Mutations in a minibinder against NADPH-dependent 7-cyano-7-deazaguanine reductase

The target was a bacterial NADPH-dependent 7-cyano-7-deazaguanine reductase.

Target sequence: MKLHENLKALGNAGTVYCYDNPDPALLEAFPSPFSVNELNPAGAIGTIHIECPEFTCLCPLTGQPDFAKIVIDYRPDKLCVESKSLKLYLGSFRMFGEFHEAGVNRICNDLVKLLSPISLTVRGEFTPRGGIPFWPTAEYRSP

Starting binder, the first baseline: DRYMDLYKAFRVIAVAFFMKNGLTRKEAEKRVDENKEDMLEDIKEQPEAWERMLEDILAALYNR

Predicted complex (target, then binder):
């Protein structure tokens, strides 16, 4: 598709984009195999590392894209996040305006609400502007 | 040119973003146009990231 046709499509779609917001209802969980005796007879402690290198959102001050690798580390209790649903959930941020710190905090809170994990850390590795990397981290530990 | 084509596309996106958040088109265009040099500088630093995001947005538009 040629660029000028894409510009028309983007312009026509701009008035409908108000409905595209981060949607935690997209997230799905499944029972952790570390908490199911038949799947974990040795009692291994599970920890999960996830890297999501293509995260994007919009700067609320300028409307231009921000780019990040989202890094998630967690120790599941009873639930693990389903990876395709996580990809869809993170993709729902692409047209949403939020500051780096608030975005990382939102992801952390949404995952904690879904998973009730023993611990969870979310780090946003935003690409630098003017050579300064900006990497906010949100950390949750269960009581 | 690669960089200017990306800028033109994302100018449309940024204007739509500000209008969604309550600005008139004229106000949104002024805000976005004031940021033009910063956008072009960032595009030139990481053009593949801007291209990938544009591809994702267009795919979402044509699949909805």
């Amino acid at each position: 598709m040629k660029l000028h046709e894409n510009l028309k499509a983007l312009g026509n779609a701009g008035t409908v984009y108000c409905y595209d917001n981060p949607d935690p209802a997209l997230l799905e969980a499944f029972p952790s195999p570390f908490s199911v005796n038949e799947l974990n007879p040795a009692g291994a402690i599970g920890t999960i590392h996830i890297e999501c290198p293509e995260f994007t959102c919009l700067c609320p001050l300028t409307g231009q894209p921000d780019f990040a690798k989202i890094v998630i580390d967690y120790r599941p209790d009873k639930l693990c996040v389903e990876s395709k649903s996580l990809k869809l959930y993170l993709g729902s941020f692409r047209m949403f305006g939020e500051f780096h710190e608030a975005g990382v905090n939102r992801i952390c809170n949404d995952l904690v609400k879904l998973l009730s994990p023993i611990s969870l850390t979310v780090r946003g590795e935003f690409t630098p502007r003017g050579g300064i990397p900006f990497w906010p981290t949100a950390e949750y530990r269960s009581p | 040119d690669r960089y200017m084509d990306l800028y033109k596309a994302f100018r449309v996106i940024a204007v739509a973003f500000f209008m969604k958040n309550g600005l008139t088109r004229k106000e949104a265009e002024k805000r976005v146009d004031e940021n033009k040099e910063d956008m072009l500088e960032d595009i030139k630093e990481q053009p593949e990231a801007w291209e990938r995001m544009l591809e994702d947005i267009l795919a979402a538009l044509y699949n909805r």

All structures and outcomes reported here were computed, and no affinity was measured.

Step 1. The net result of A16→E, Q46→V and R52→Y in the binder was poorer predicted binding. A16 had rested against target G14, whereas the glutamate only grazed target G11 and Y17. The loop valine lost the contact Q46 had made with target F67. Y52 hydrogen-bonded to target E54 but, being uncharged, could not replace the arginine's salt bridge. Any of these losses could have contributed, and the baseline was kept.

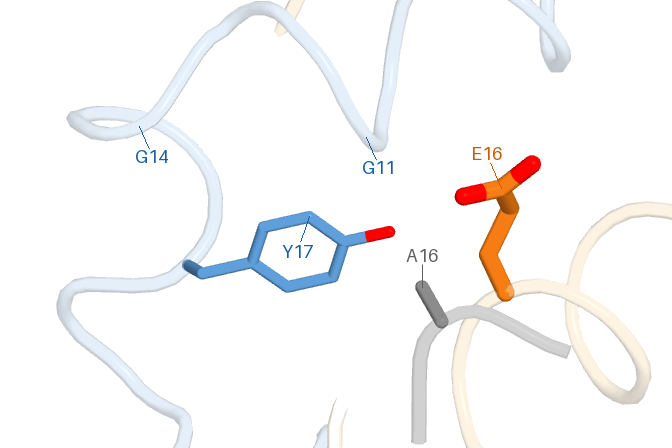
Binder A16→E near target G11, G14 and Y17, with the old side chain gray, the new one orange and target residues blue. Throughout, dashed lines are the polar contacts of just the one model drawn; a bond that most other predictions lack is treated as absent in the text.

Step 2. The M39→A, Y62→W form of the binder was predicted to grip the target less tightly. A39, in helix 2, still touched target Q64, but W62, at the end of helix 3, lost the tyrosine's contacts with target M1 and A9. The pose shifted, and binder V12 and I13 came away from target L10. Neither mutation could be blamed individually, and both were dropped.

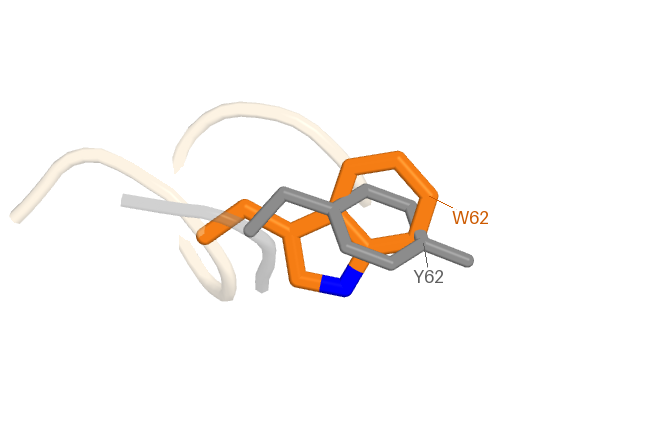
Binder Y62→W, with the old binder laid onto the new pose and no target residue near enough to draw.

Step 3. F10→Q with F17→L, both in helix 1, amounted to a loss for predicted binding. The F17 ring had spanned target L58, P60, G63 and G97, of which leucine reached only L58. Q10 stayed against target P65 and added a hydrogen bond to the backbone of target G63. That bond probably did not repay the lost aromatic packing. The baseline stood.

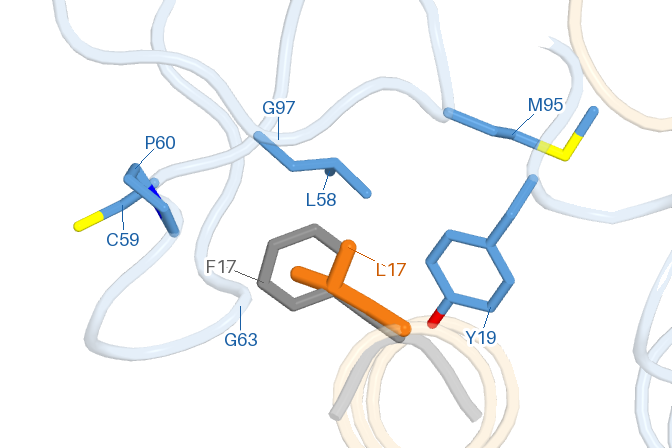
Binder F17→L among target L58, P60, G63 and G97.

Step 4. With N35→L and I57→V, the predicted affinity fell. In helix 2, leucine kept the contact with target T62 but lacked the amide through which N35 had hydrogen-bonded to target Q64. In helix 3, the smaller V57 still touched target M95. The missing hydrogen bond was a plausible cause, although it was not isolated, and the pair was discarded.

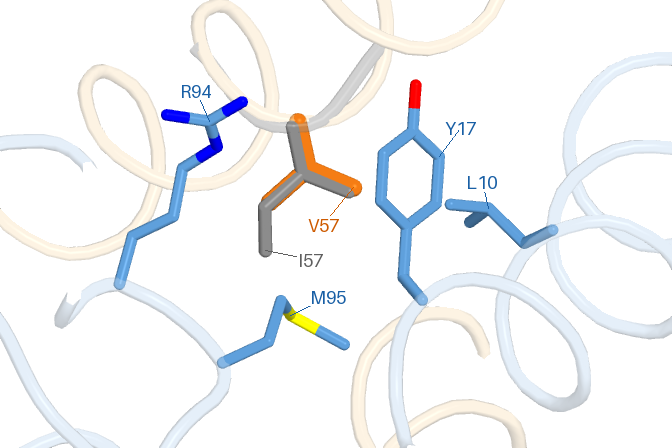
Binder I57→V near target L10, Y17, R94 and M95.

Step 5. The overall effect of R52→Y, L54→I and I57→L, all in helix 3, was weaker modelled binding. Y52 again gave up the salt bridge to target E54. L54 had lain against target L10, whereas isoleucine only brushed target L3. L57 extended its contacts from target M95 to Y19 and R94, but the pose shifted and binder V12 and I13 also left target L10. Reduced burial of that leucine may have outweighed the gains. The baseline was unchanged.

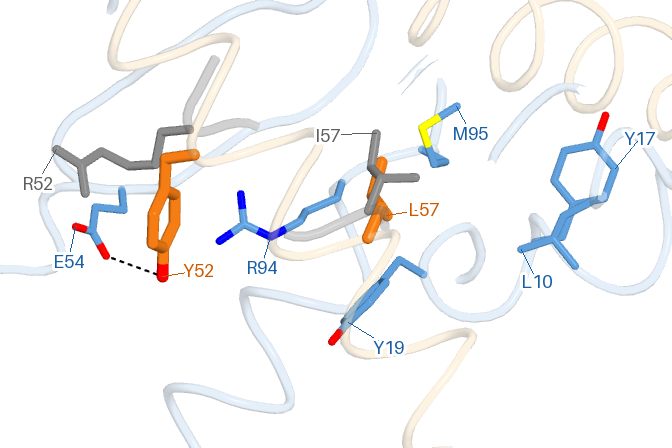
Binder I57→L and R52→Y with target Y19, E54, R94 and M95.

Step 6. The F18→L binder was predicted to hold the target more tightly. The helix 1 phenylalanine had touched target L61, T62 and G63, while leucine touched only T62. Elsewhere, binder D56 formed a salt bridge with target R94. The smaller side chain may have let the binder seat better, though the local contacts did not explain the gain. This design became the baseline.

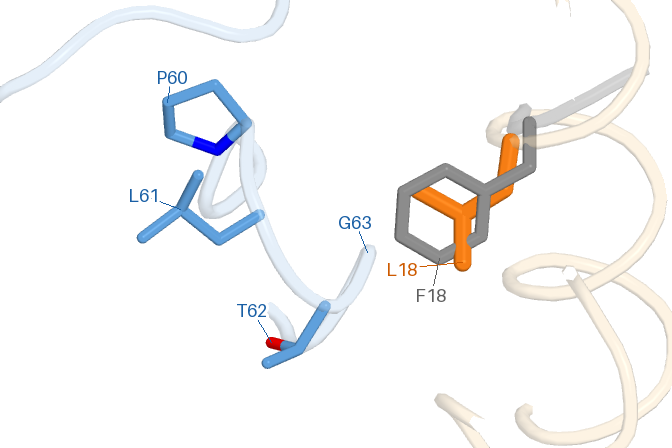
Binder F18→L beside target P60, L61, T62 and G63.

Step 7. L61→I, in helix 3, proved essentially neutral for predicted binding. Leucine had contacted target A9 and A13, and isoleucine contacted target A9, L10 and T15. This patch apparently accepted either shape of a similarly sized hydrophobic side chain. The baseline retained leucine.

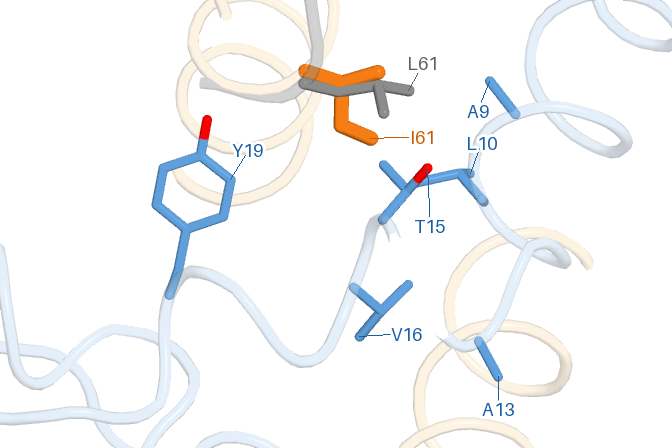
Binder L61→I near target A9, L10, A13 and T15.

Step 8. With N35→T and L58→V, the computed affinity fell sharply. Threonine kept the contact with target T62 but, like leucine in step 4, made no hydrogen bond to target Q64. Binder L58, in helix 3, had been seated against target N6 and L10, whereas valine only skimmed target L7. Both replacements were β-branched and probably lacked the reach of the originals. Neither was kept.

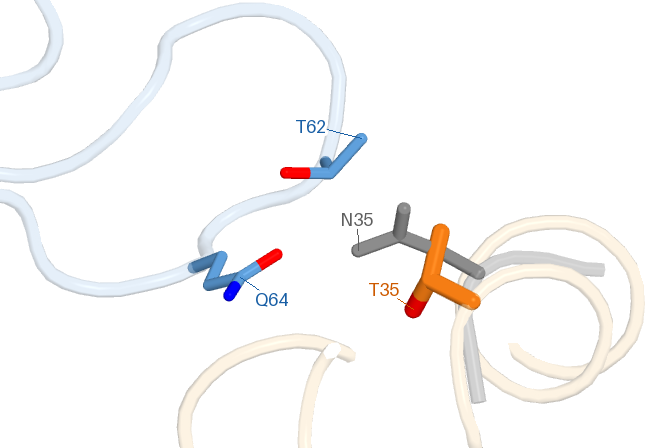
Binder N35→T with target T62 and Q64.

Step 9. The net result of F10→Q and D42→N was much poorer predicted binding. Q10 again touched target P65 and hydrogen-bonded to the backbone of target G63. In helix 2, N42 replaced the aspartate's glancing contacts with a hydrogen bond to target Q64. However, helix 1 lost contacts with target L3 and L10. The new polar bonds appeared not to compensate for disturbed hydrophobic packing, and the baseline stood.

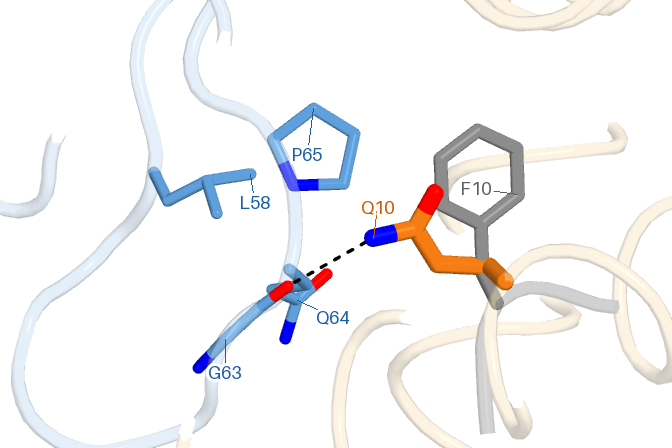
Binder F10→Q near target G63, Q64 and P65.

Step 10. The A49→R, W50→Y, L61→I form was predicted to grip the target more tightly. In helix 3, R49 kept the alanine's contact with target F67 and also reached target T127. Y50 remained against target P65 and F67 but, unlike tryptophan, did not touch Q64. I61 lay against target L10, A13 and Y17. Binder R64 gained a salt bridge with target D20, while binder D56 lost its bridge to target R94. L61→I had been neutral alone, which pointed toward position 49 or 50 without isolating either. All three entered the baseline.

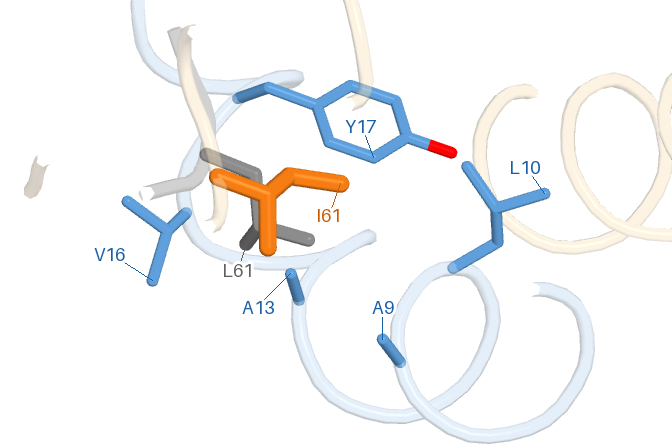
Binder L61→I near target A9, L10, A13 and Y17.

Step 11. K20→R with R49→A made little difference to predicted binding. In helix 1, position 20 exchanged a contact with target C18 for one with T15. A49 kept target F67 but lost T127, and the bridge from binder R64 to target D20 disappeared. Unless the mutations offset each other, R49 had contributed little, making Y50 a likelier source of the preceding gain. The baseline was retained.

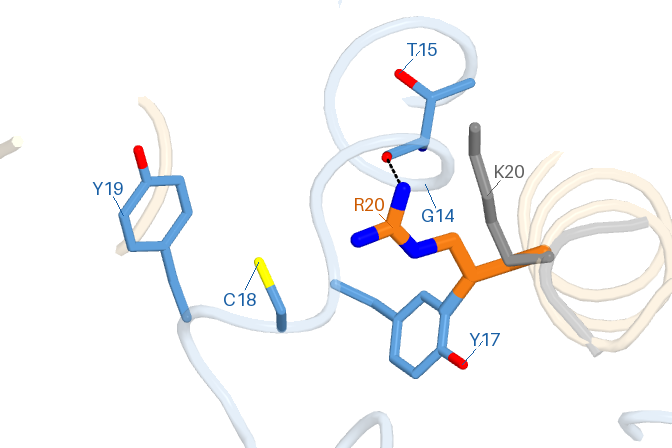
Binder K20→R near target T15, Y17 and C18.

Step 12. With I13→V, A14→L and R49→S, the predicted affinity dropped steeply. No reliable pose emerged, so the new contacts could not be assessed. Previously, I13 in helix 1 had touched target L10 and M95, A14 had sat against target G63, and R49 had met target F67 and T127. Leucine may have been too bulky for the close approach to G63, but this remained conjecture. All three were discarded.

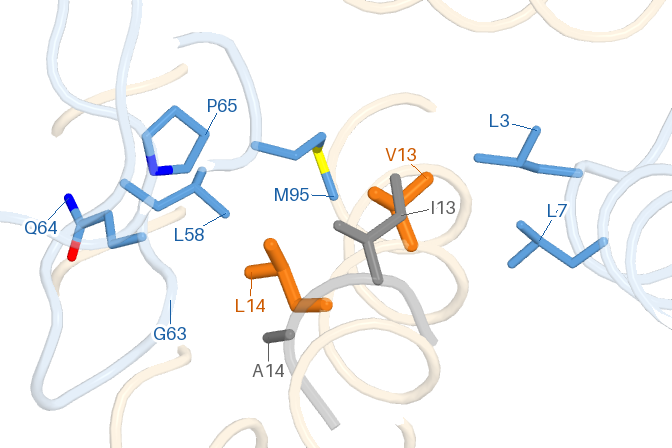
Binder I13→V and A14→L with target L58, G63, P65 and M95.

Step 13. The overall effect of Y50→W and I61→A was weaker modelled binding. Tryptophan regained target Q64 alongside P65 and F67, but alanine lost the isoleucine's contacts with target L10, A13 and Y17. The pose shifted, and helix 1 lost contacts with target L3 and L10. Position 61 probably needed hydrophobic bulk, although reverting position 50 may also have been costly. The baseline was unchanged.

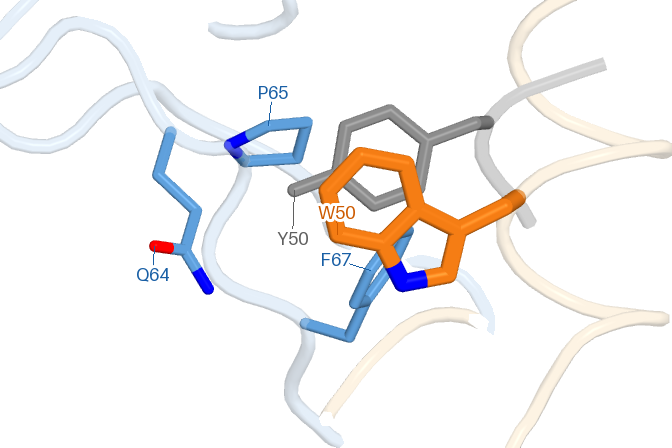
Binder Y50→W with target Q64, P65 and F67.

Step 14. The L18→H, Y62→W binder was predicted to hold the target about as tightly as the baseline. H18 kept the contact with target T62 and added a hydrogen bond to its backbone. W62 touched target M1 and A9 but lost the tyrosine's hydrogen bond to target N6. Either both mutations were tolerated or their effects cancelled. Neither was carried forward.

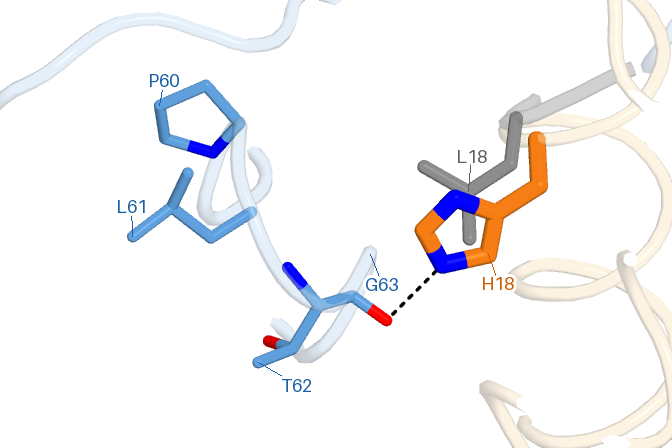
Binder L18→H beside target L61, T62 and G63.

Step 15. V12→E with M53→E amounted to a gain for predicted binding. In helix 1, the longer E12 touched target L7 and G11 as well as L10. In helix 3, M53 had lain against target T56, P65 and F67. Glutamate gave up P65 but hydrogen-bonded to T56 and formed a salt bridge with target R94. Matching the polar groups there offered a plausible explanation, although E12 and a new hydrogen bond from binder R25 to the backbone of target G11 could also have helped. Both mutations joined the baseline.

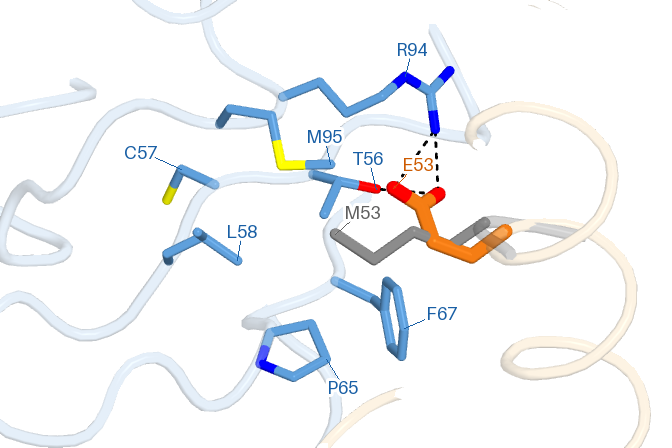
Binder M53→E with target T56, P65, F67 and R94.

Step 16. With F10→Y, L18→R and M39→R, the computed affinity fell sharply. Y10 stayed against target P65. R18 traded packing on target T62 for a hydrogen bond to the backbone of target L61, and R39 kept target Q64 while bonding to the T62 backbone. Helix 1 lost contacts with target L3, L10 and G63. Two long, charged side chains may have crowded this target loop, though no single cause was isolated. The baseline stood.

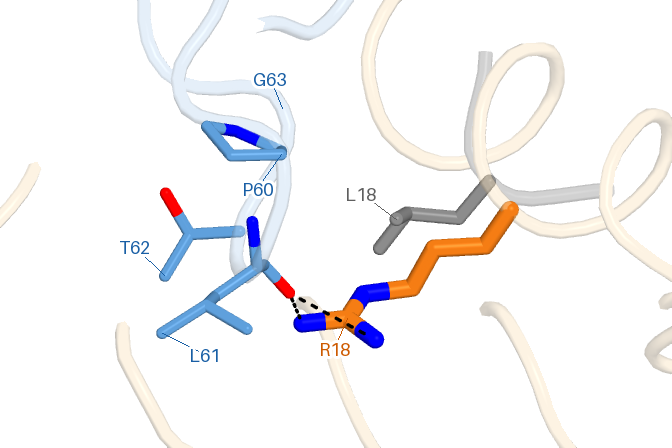
Binder L18→R beside target P60, L61, T62 and G63.

The best design was the one from step 15, carrying V12→E, F18→L, A49→R, W50→Y, M53→E and L61→I. Its interface was modelled with confidence, and its predicted binding was far better than that of the starting binder.

Final sequence: DRYMDLYKAFREIAVAFLMKNGLTRKEAEKRVDENKEDMLEDIKEQPERYERELEDILAAIYNR

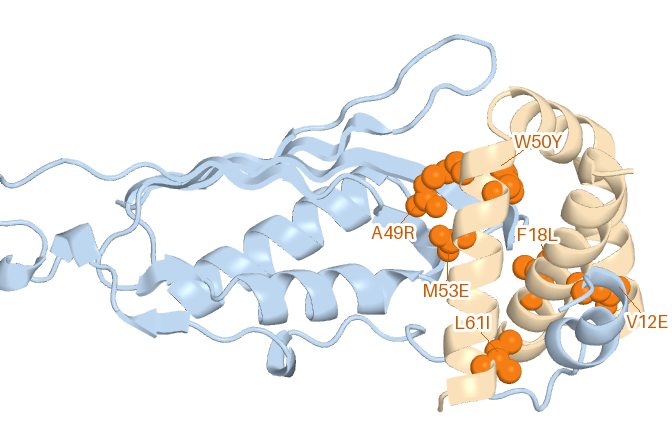
The final complex, with the target pale blue, the binder pale orange and side chains that differ from the start as orange spheres.

The predictions favored hydrophobic packing over two regions of the target, although most of the evidence came from combined mutations. Around target L10, Y17 and M95, they favored binder I13, L54, I57 and L58, with leucine or isoleucine at 61. Across target L58 to F67, they favored phenylalanine at binder positions 10 and 17, a small residue at 14, leucine over phenylalanine at 18, and probably tyrosine at 50.

The favored polar residues had matching partners: binder N35 with target Q64, binder R52 with target E54, and binder E53 with target T56 and R94. Glutamate was also accommodated at binder position 12, while positions 20 and 49 appeared more permissive.

The predictions argued against shortening the binder's hydrophobic side chains at 17, 58 and 61, replacing F10, or removing the amide at 35 or the charge at 52. Added bulk at 14 and paired arginines at 18 and 39 were also suspect. New hydrogen bonds did not by themselves signal better predicted binding, particularly when helix 1 lost contact with target L10.